Scientist: Our target is phosphoribosyl-ATP pyrophosphatase from Alphaproteobacteria, an enzyme of histidine biosynthesis. Its sequence, possibly one domain of the protein, is: MDTLSQLSQLIRARKNADPKQSYTAQLLQGSRGRATRKFGEEAVELVIASMEGSKEDIAEEAADVIYHLMVLMAHHDMSWESVCEVLEKRQHLSGLEEKAAREIKK
The binder is an 84-residue minibinder. Its starting sequence is: SAALARKLFRELRILTRRVRAFRDEHEDGSLSDEDQARIEQVKADVTAAVLYAAATVDGSTDAEIQQMIDYVNELRGKFEALEQ
Where does it sit?

Colleague: Mostly on target helices running from Arg34 to Glu61. The site has a greasy strip (Val44, Val47, Ile48, Met51), many acids (Glu41, Glu42, Glu45, Glu52, Asp57, Glu61) and a basic corner (Arg34, Arg37, Lys38). The binder's helix 1 brings Phe9, Arg13, Thr16, Arg17, Arg20, Arg23 and Asp24; helix 2 adds Lys43, Val50 and Ala54. Both the structures and the changes in binding are computer estimates, and no experiment has tested them.

Scientist: The first edit is p.Thr47Val, on helix 2. How does it compare with the start?

Colleague: Predicted affinity hardly moves, so the start remains the running best. Thr47 only grazes the target's Val44, whereas Val47 rests firmly against it. Meanwhile the binder's Lys43 loses its packing on Glu41, which may offset that small greasy gain.

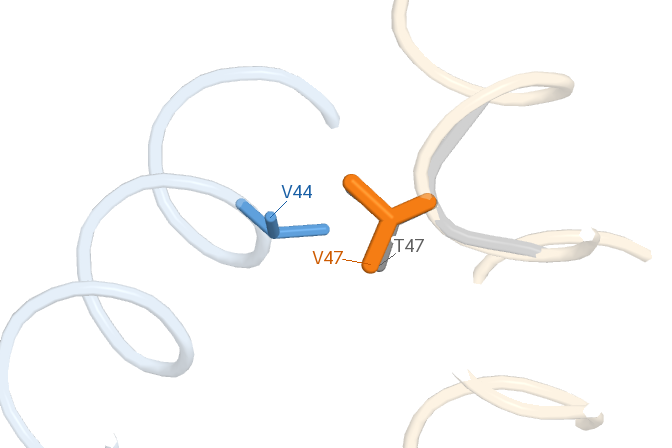
Close-up of p.Thr47Val near the target's Val44, with the old side chain gray, the new one orange and the target blue. In every panel, a dashed line is a polar contact in that particular model; the discussion ignores those that don't recur across predictions.

Scientist: Next, p.Ala54Leu, further along helix 2?

Colleague: This is a far poorer predicted binder, and Ala54 stays. The alanine sits snugly against the target's Met51; the leucine has no placement the model is sure of. Probably the larger side chain doesn't fit the space, even though the surface there is greasy.

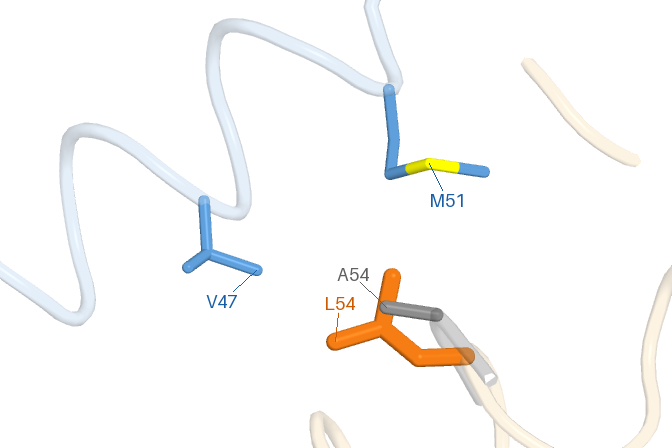
Close-up of p.Ala54Leu, with the target's Val47 and Met51.

Scientist: And p.Asp24Ser, near the end of helix 1?

Colleague: It underperforms the running best in silico, so Asp24 is kept. Aspartate forms a salt bridge with the target's Lys38, despite having Glu41 nearby. Serine carries no charge and holds no lasting contact. The salt bridge from the binder's Lys43 to Glu41 disappears too, so the loss may not be due to position 24 alone.

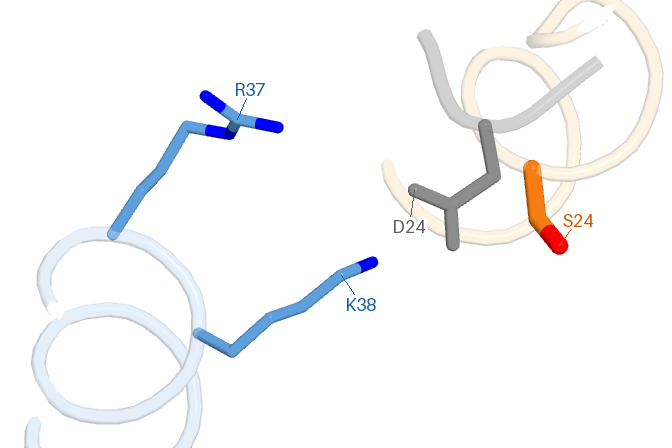
Close-up of p.Asp24Ser, with the target's Arg37 and Lys38.

Scientist: What about p.Leu12Tyr on helix 1?

Colleague: No real change in predicted affinity, and the running best stands. Leu12 just touches the target's Ile48, while Tyr12 lies against it properly. The extra contact apparently buys little, and the contacts don't show why.

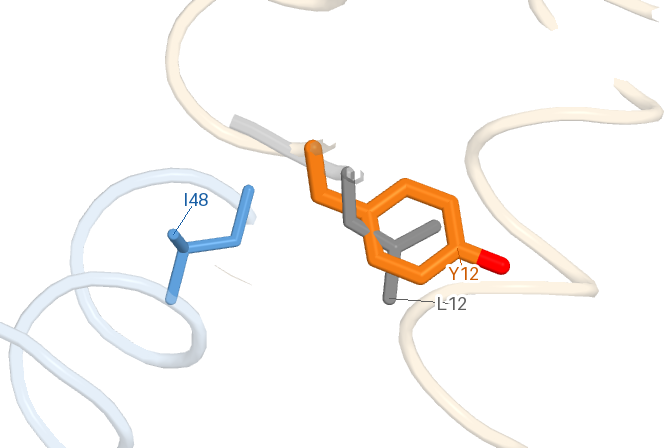
Close-up of p.Leu12Tyr beside the target's Ile48.

Scientist: Then p.Phe9Tyr, near the start of the same helix?

Colleague: Predicted affinity falls, so Phe9 remains. Both rings pack against the target's Met51, and tyrosine also reaches Glu52. More contact doesn't mean a better result here; perhaps the added hydroxyl is poorly suited to a greasy spot.

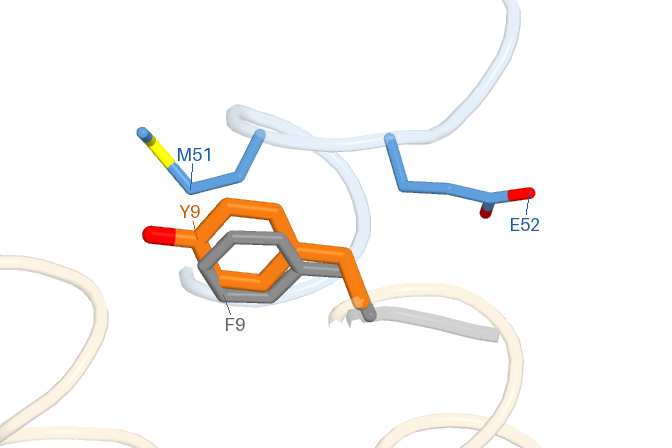
Close-up of p.Phe9Tyr, with the target's Met51 and Glu52.

Scientist: One turn along, p.Arg13Tyr?

Colleague: A poorer predicted binder than the running best, so the arginine stays. Arg13 does two jobs: it packs on the target's Ile48 and pairs with the acid Glu52. Tyrosine keeps the first and, being uncharged, gives up the second, which is the likely cost.

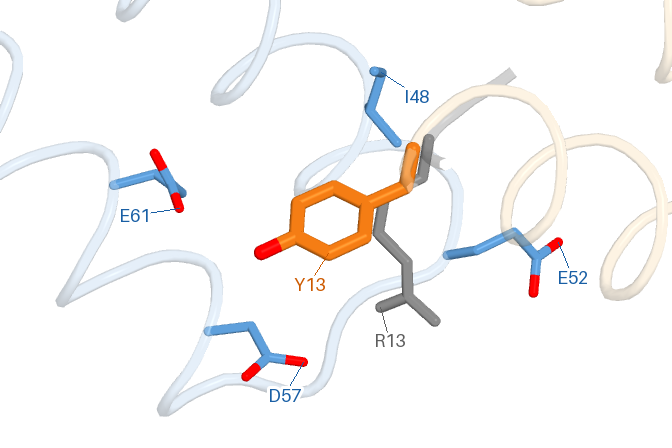
Close-up of p.Arg13Tyr, with the target's Ile48, Glu52, Asp57 and Glu61.

Scientist: Now p.Thr16Phe, in the middle of helix 1?

Colleague: It outperforms the running best in silico and is carried forward. Thr16 makes a small contact with the target's Ile48. Phe16 instead spreads over Glu41, Val44 and Glu45. A large aromatic side chain probably covers more surface here, and that seems to outweigh the loss of the salt bridge between the binder's Arg23 and Glu41.

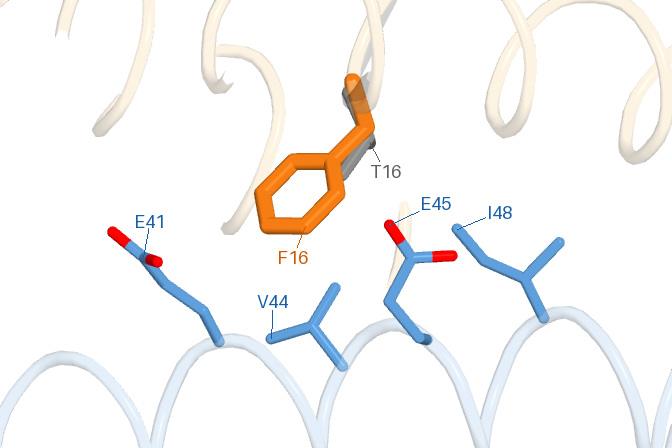
Close-up of p.Thr16Phe, with the target's Glu41, Val44, Glu45 and Ile48.

Scientist: With Phe16 in place, what does p.Arg20Met do?

Colleague: Predicted affinity falls, and Arg20 stays. The arginine is close to the target's Lys38, an unfavorable neighbor, but it also forms salt bridges with Glu41, Glu42 and Glu45. Methionine still packs on Glu41 without any of that pairing. The binder's Arg23 also stops packing on Arg37. Lost charge pairing is a plausible cause, though the next edit at this position tests that idea.

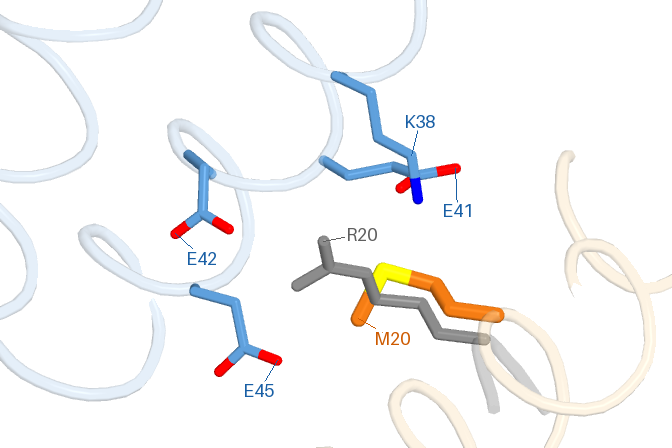
Close-up of p.Arg20Met, with the target's Lys38, Glu41, Glu42 and Glu45.

Scientist: So p.Arg20Gly, which removes the side chain altogether?

Colleague: It comes out level with the running best, so Arg20 is kept. Glycine holds no steady contact, yet the predicted binding survives. Other binder residues seem to compensate: Arg23 pairs with the target's Glu41, Glu40 pairs with Arg37, and Lys43 is no longer crowded against Arg37. Losing the arginine's salt bridges is therefore not enough by itself to predict a weaker binder.

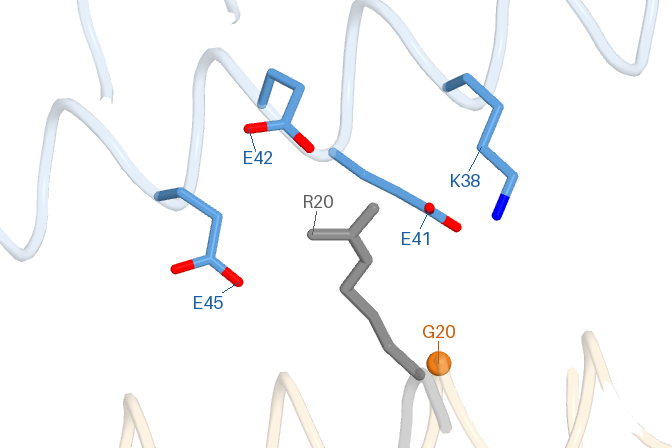
Close-up of p.Arg20Gly, with the target's Lys38, Glu41, Glu42 and Glu45.

Scientist: Moving to the loop after helix 2, how does p.Val57Ile fare?

Colleague: About even with the running best, which is unchanged. Valine and isoleucine each only brush the target's Met51, so one more carbon adds no real contact. Arg23 of the binder loses its packing on Arg37, with no visible penalty.

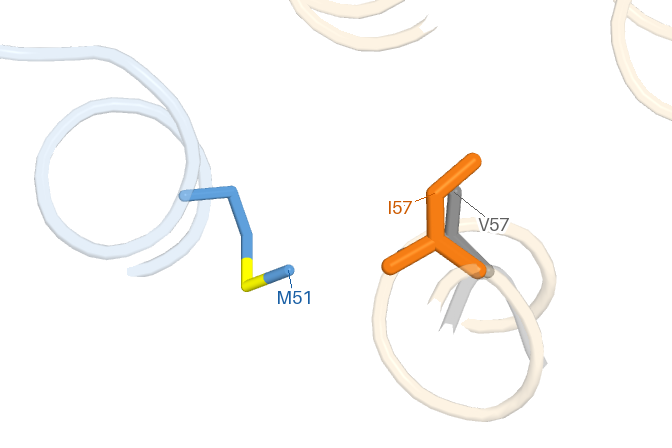
Close-up of p.Val57Ile near the target's Met51.

Scientist: Back on helix 1, p.Arg17Tyr?

Colleague: Predicted affinity falls, and Arg17 remains. The arginine forms salt bridges with the target's Glu45 and Glu61 and packs on Glu45 as well. Tyrosine finds no steady partner. Beside two acids, a positive charge is likely worth more than an aromatic ring.

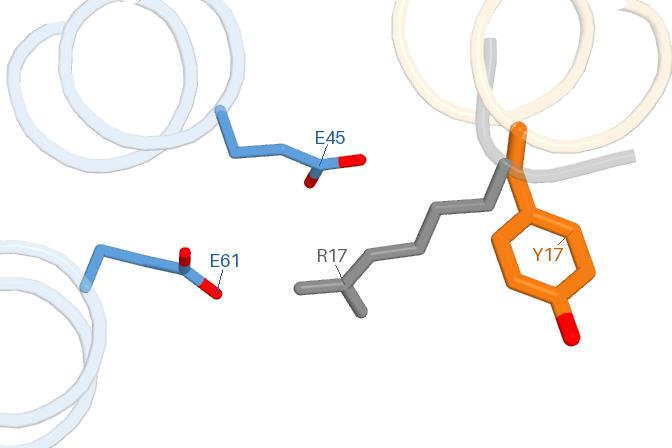
Close-up of p.Arg17Tyr, with the target's Glu45 and Glu61.

Scientist: At the start of helix 2, p.Lys43His?

Colleague: A better predicted binder, so His43 joins Phe16 in the running best. Lys43 has a salt bridge with the target's Glu41 but sits near the like-charged Arg37. Histidine hydrogen-bonds to Glu41 and packs on it. It is often uncharged, so it may keep the useful partner with less repulsion. The binder's Arg23 also regains its salt bridge with Glu41.

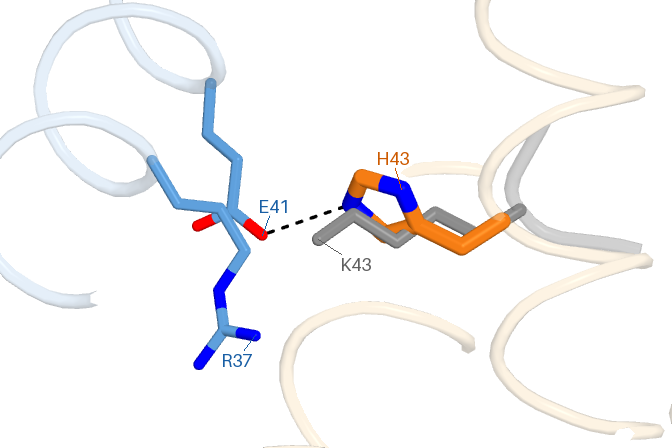
Close-up of p.Lys43His, with the target's Arg37 and Glu41.

Scientist: Then p.Glu64Gln, on helix 3?

Colleague: No meaningful difference, and the running best stays. Neither side chain has a steady contact with the target, so swapping an acid for its neutral look-alike would be expected to matter little.

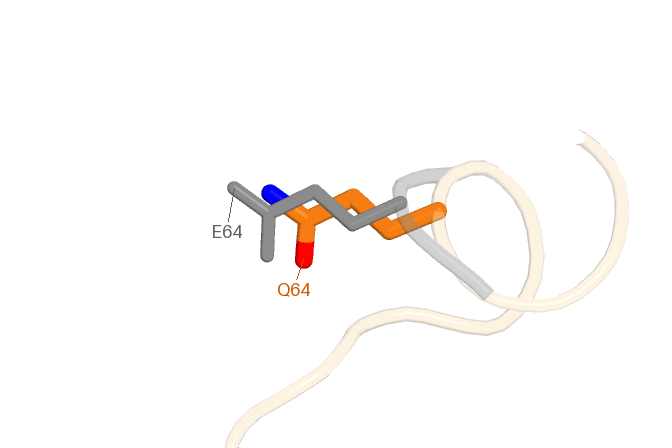
Close-up of p.Glu64Gln, where no target residue is close enough to be drawn.

Scientist: Position 43 again: p.His43Arg?

Colleague: It underperforms the running best in silico, and His43 stays. The hydrogen bond and the packing on the target's Glu41 both go, leaving Arg43 with only light touches on Glu41 and Arg37. As with the original lysine, a full positive charge near Arg37 is a likely handicap.

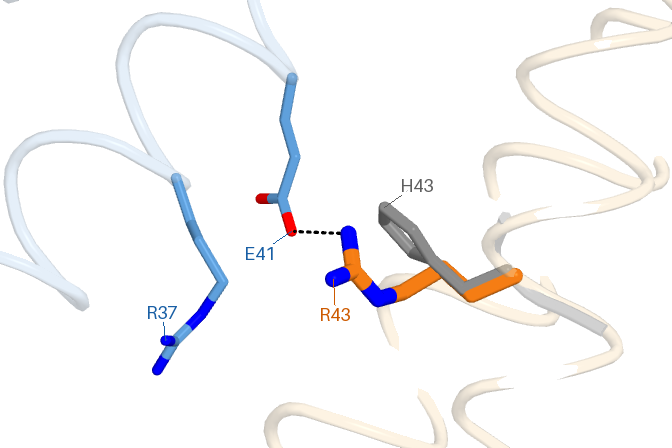
Close-up of p.His43Arg, with the target's Arg37 and Glu41.

Scientist: And p.Glu40Pro, also on helix 2?

Colleague: Predicted affinity is essentially the same, so Glu40 is retained. Neither residue holds a steady contact with the target. The binder's Arg23 drops its salt bridge with Glu41, again without a clear cost. Proline often disturbs helices, so the neutral result says nothing certain about folding.

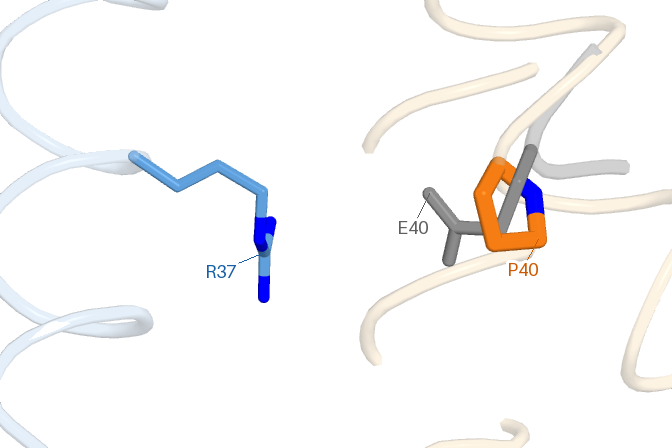
Close-up of p.Glu40Pro, with the target's Arg37.

Scientist: What happens with p.Arg23Met, on helix 1?

Colleague: Predicted affinity rises, and Met23 is carried forward. Arg23 pairs with the target's Glu41 but also lies against Arg37, which has the same charge. Methionine merely grazes Arg37. Relief from that repulsion may be worth more than the salt bridge, which came and went in earlier trials.

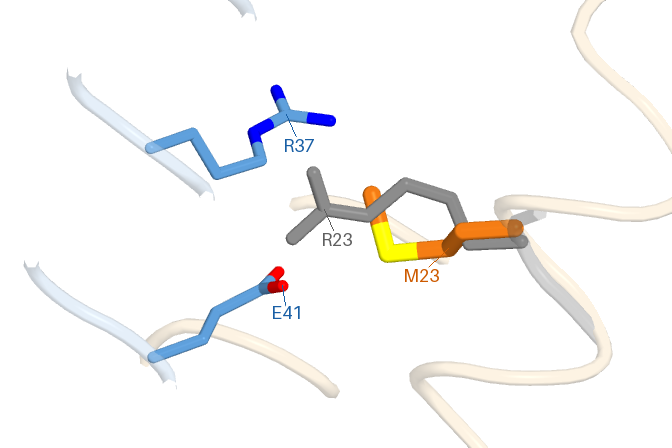
Close-up of p.Arg23Met, with the target's Arg37 and Glu41.

Scientist: Which design ends up on top?

Colleague: That last one, which combines p.Thr16Phe + p.Lys43His + p.Arg23Met. It is a far better predicted binder than the start. Its sequence is: SAALARKLFRELRILFRRVRAFMDEHEDGSLSDEDQARIEQVHADVTAAVLYAAATVDGSTDAEIQQMIDYVNELRGKFEALEQ

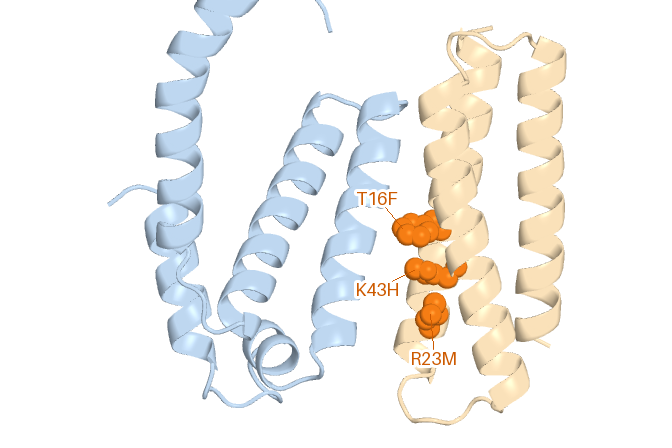
The whole final complex, with the target pale blue, the binder pale orange and the side chains that differ from the start as orange spheres.

Scientist: So what does this target want from a binder?

Colleague: The predictions favor a helix that matches the site's greasy strip and its acids in turn. Position 9 favors phenylalanine over tyrosine against Met51, and position 16 a large aromatic over threonine. Position 54 should stay small: alanine fits where leucine does not.

Arginine is favored over tyrosine at 13 and 17, where it meets Glu52, Glu45 and Glu61. Position 20 is less clear, since methionine is predicted to hurt but glycine is not. Aspartate at 24 suits Lys38, though the serine trial disturbed a second contact as well.

Near Arg37, avoid excess positive charge: histidine beats both lysine and arginine at 43, and methionine beats arginine at 23. Glu27, beside Arg34, and Val50, on the greasy strip, also carry contacts, but no edit tested them. The single edits tried at 12, 40, 47, 57 and 64 changed little, so extra contact there is not a reliable sign of stronger predicted binding.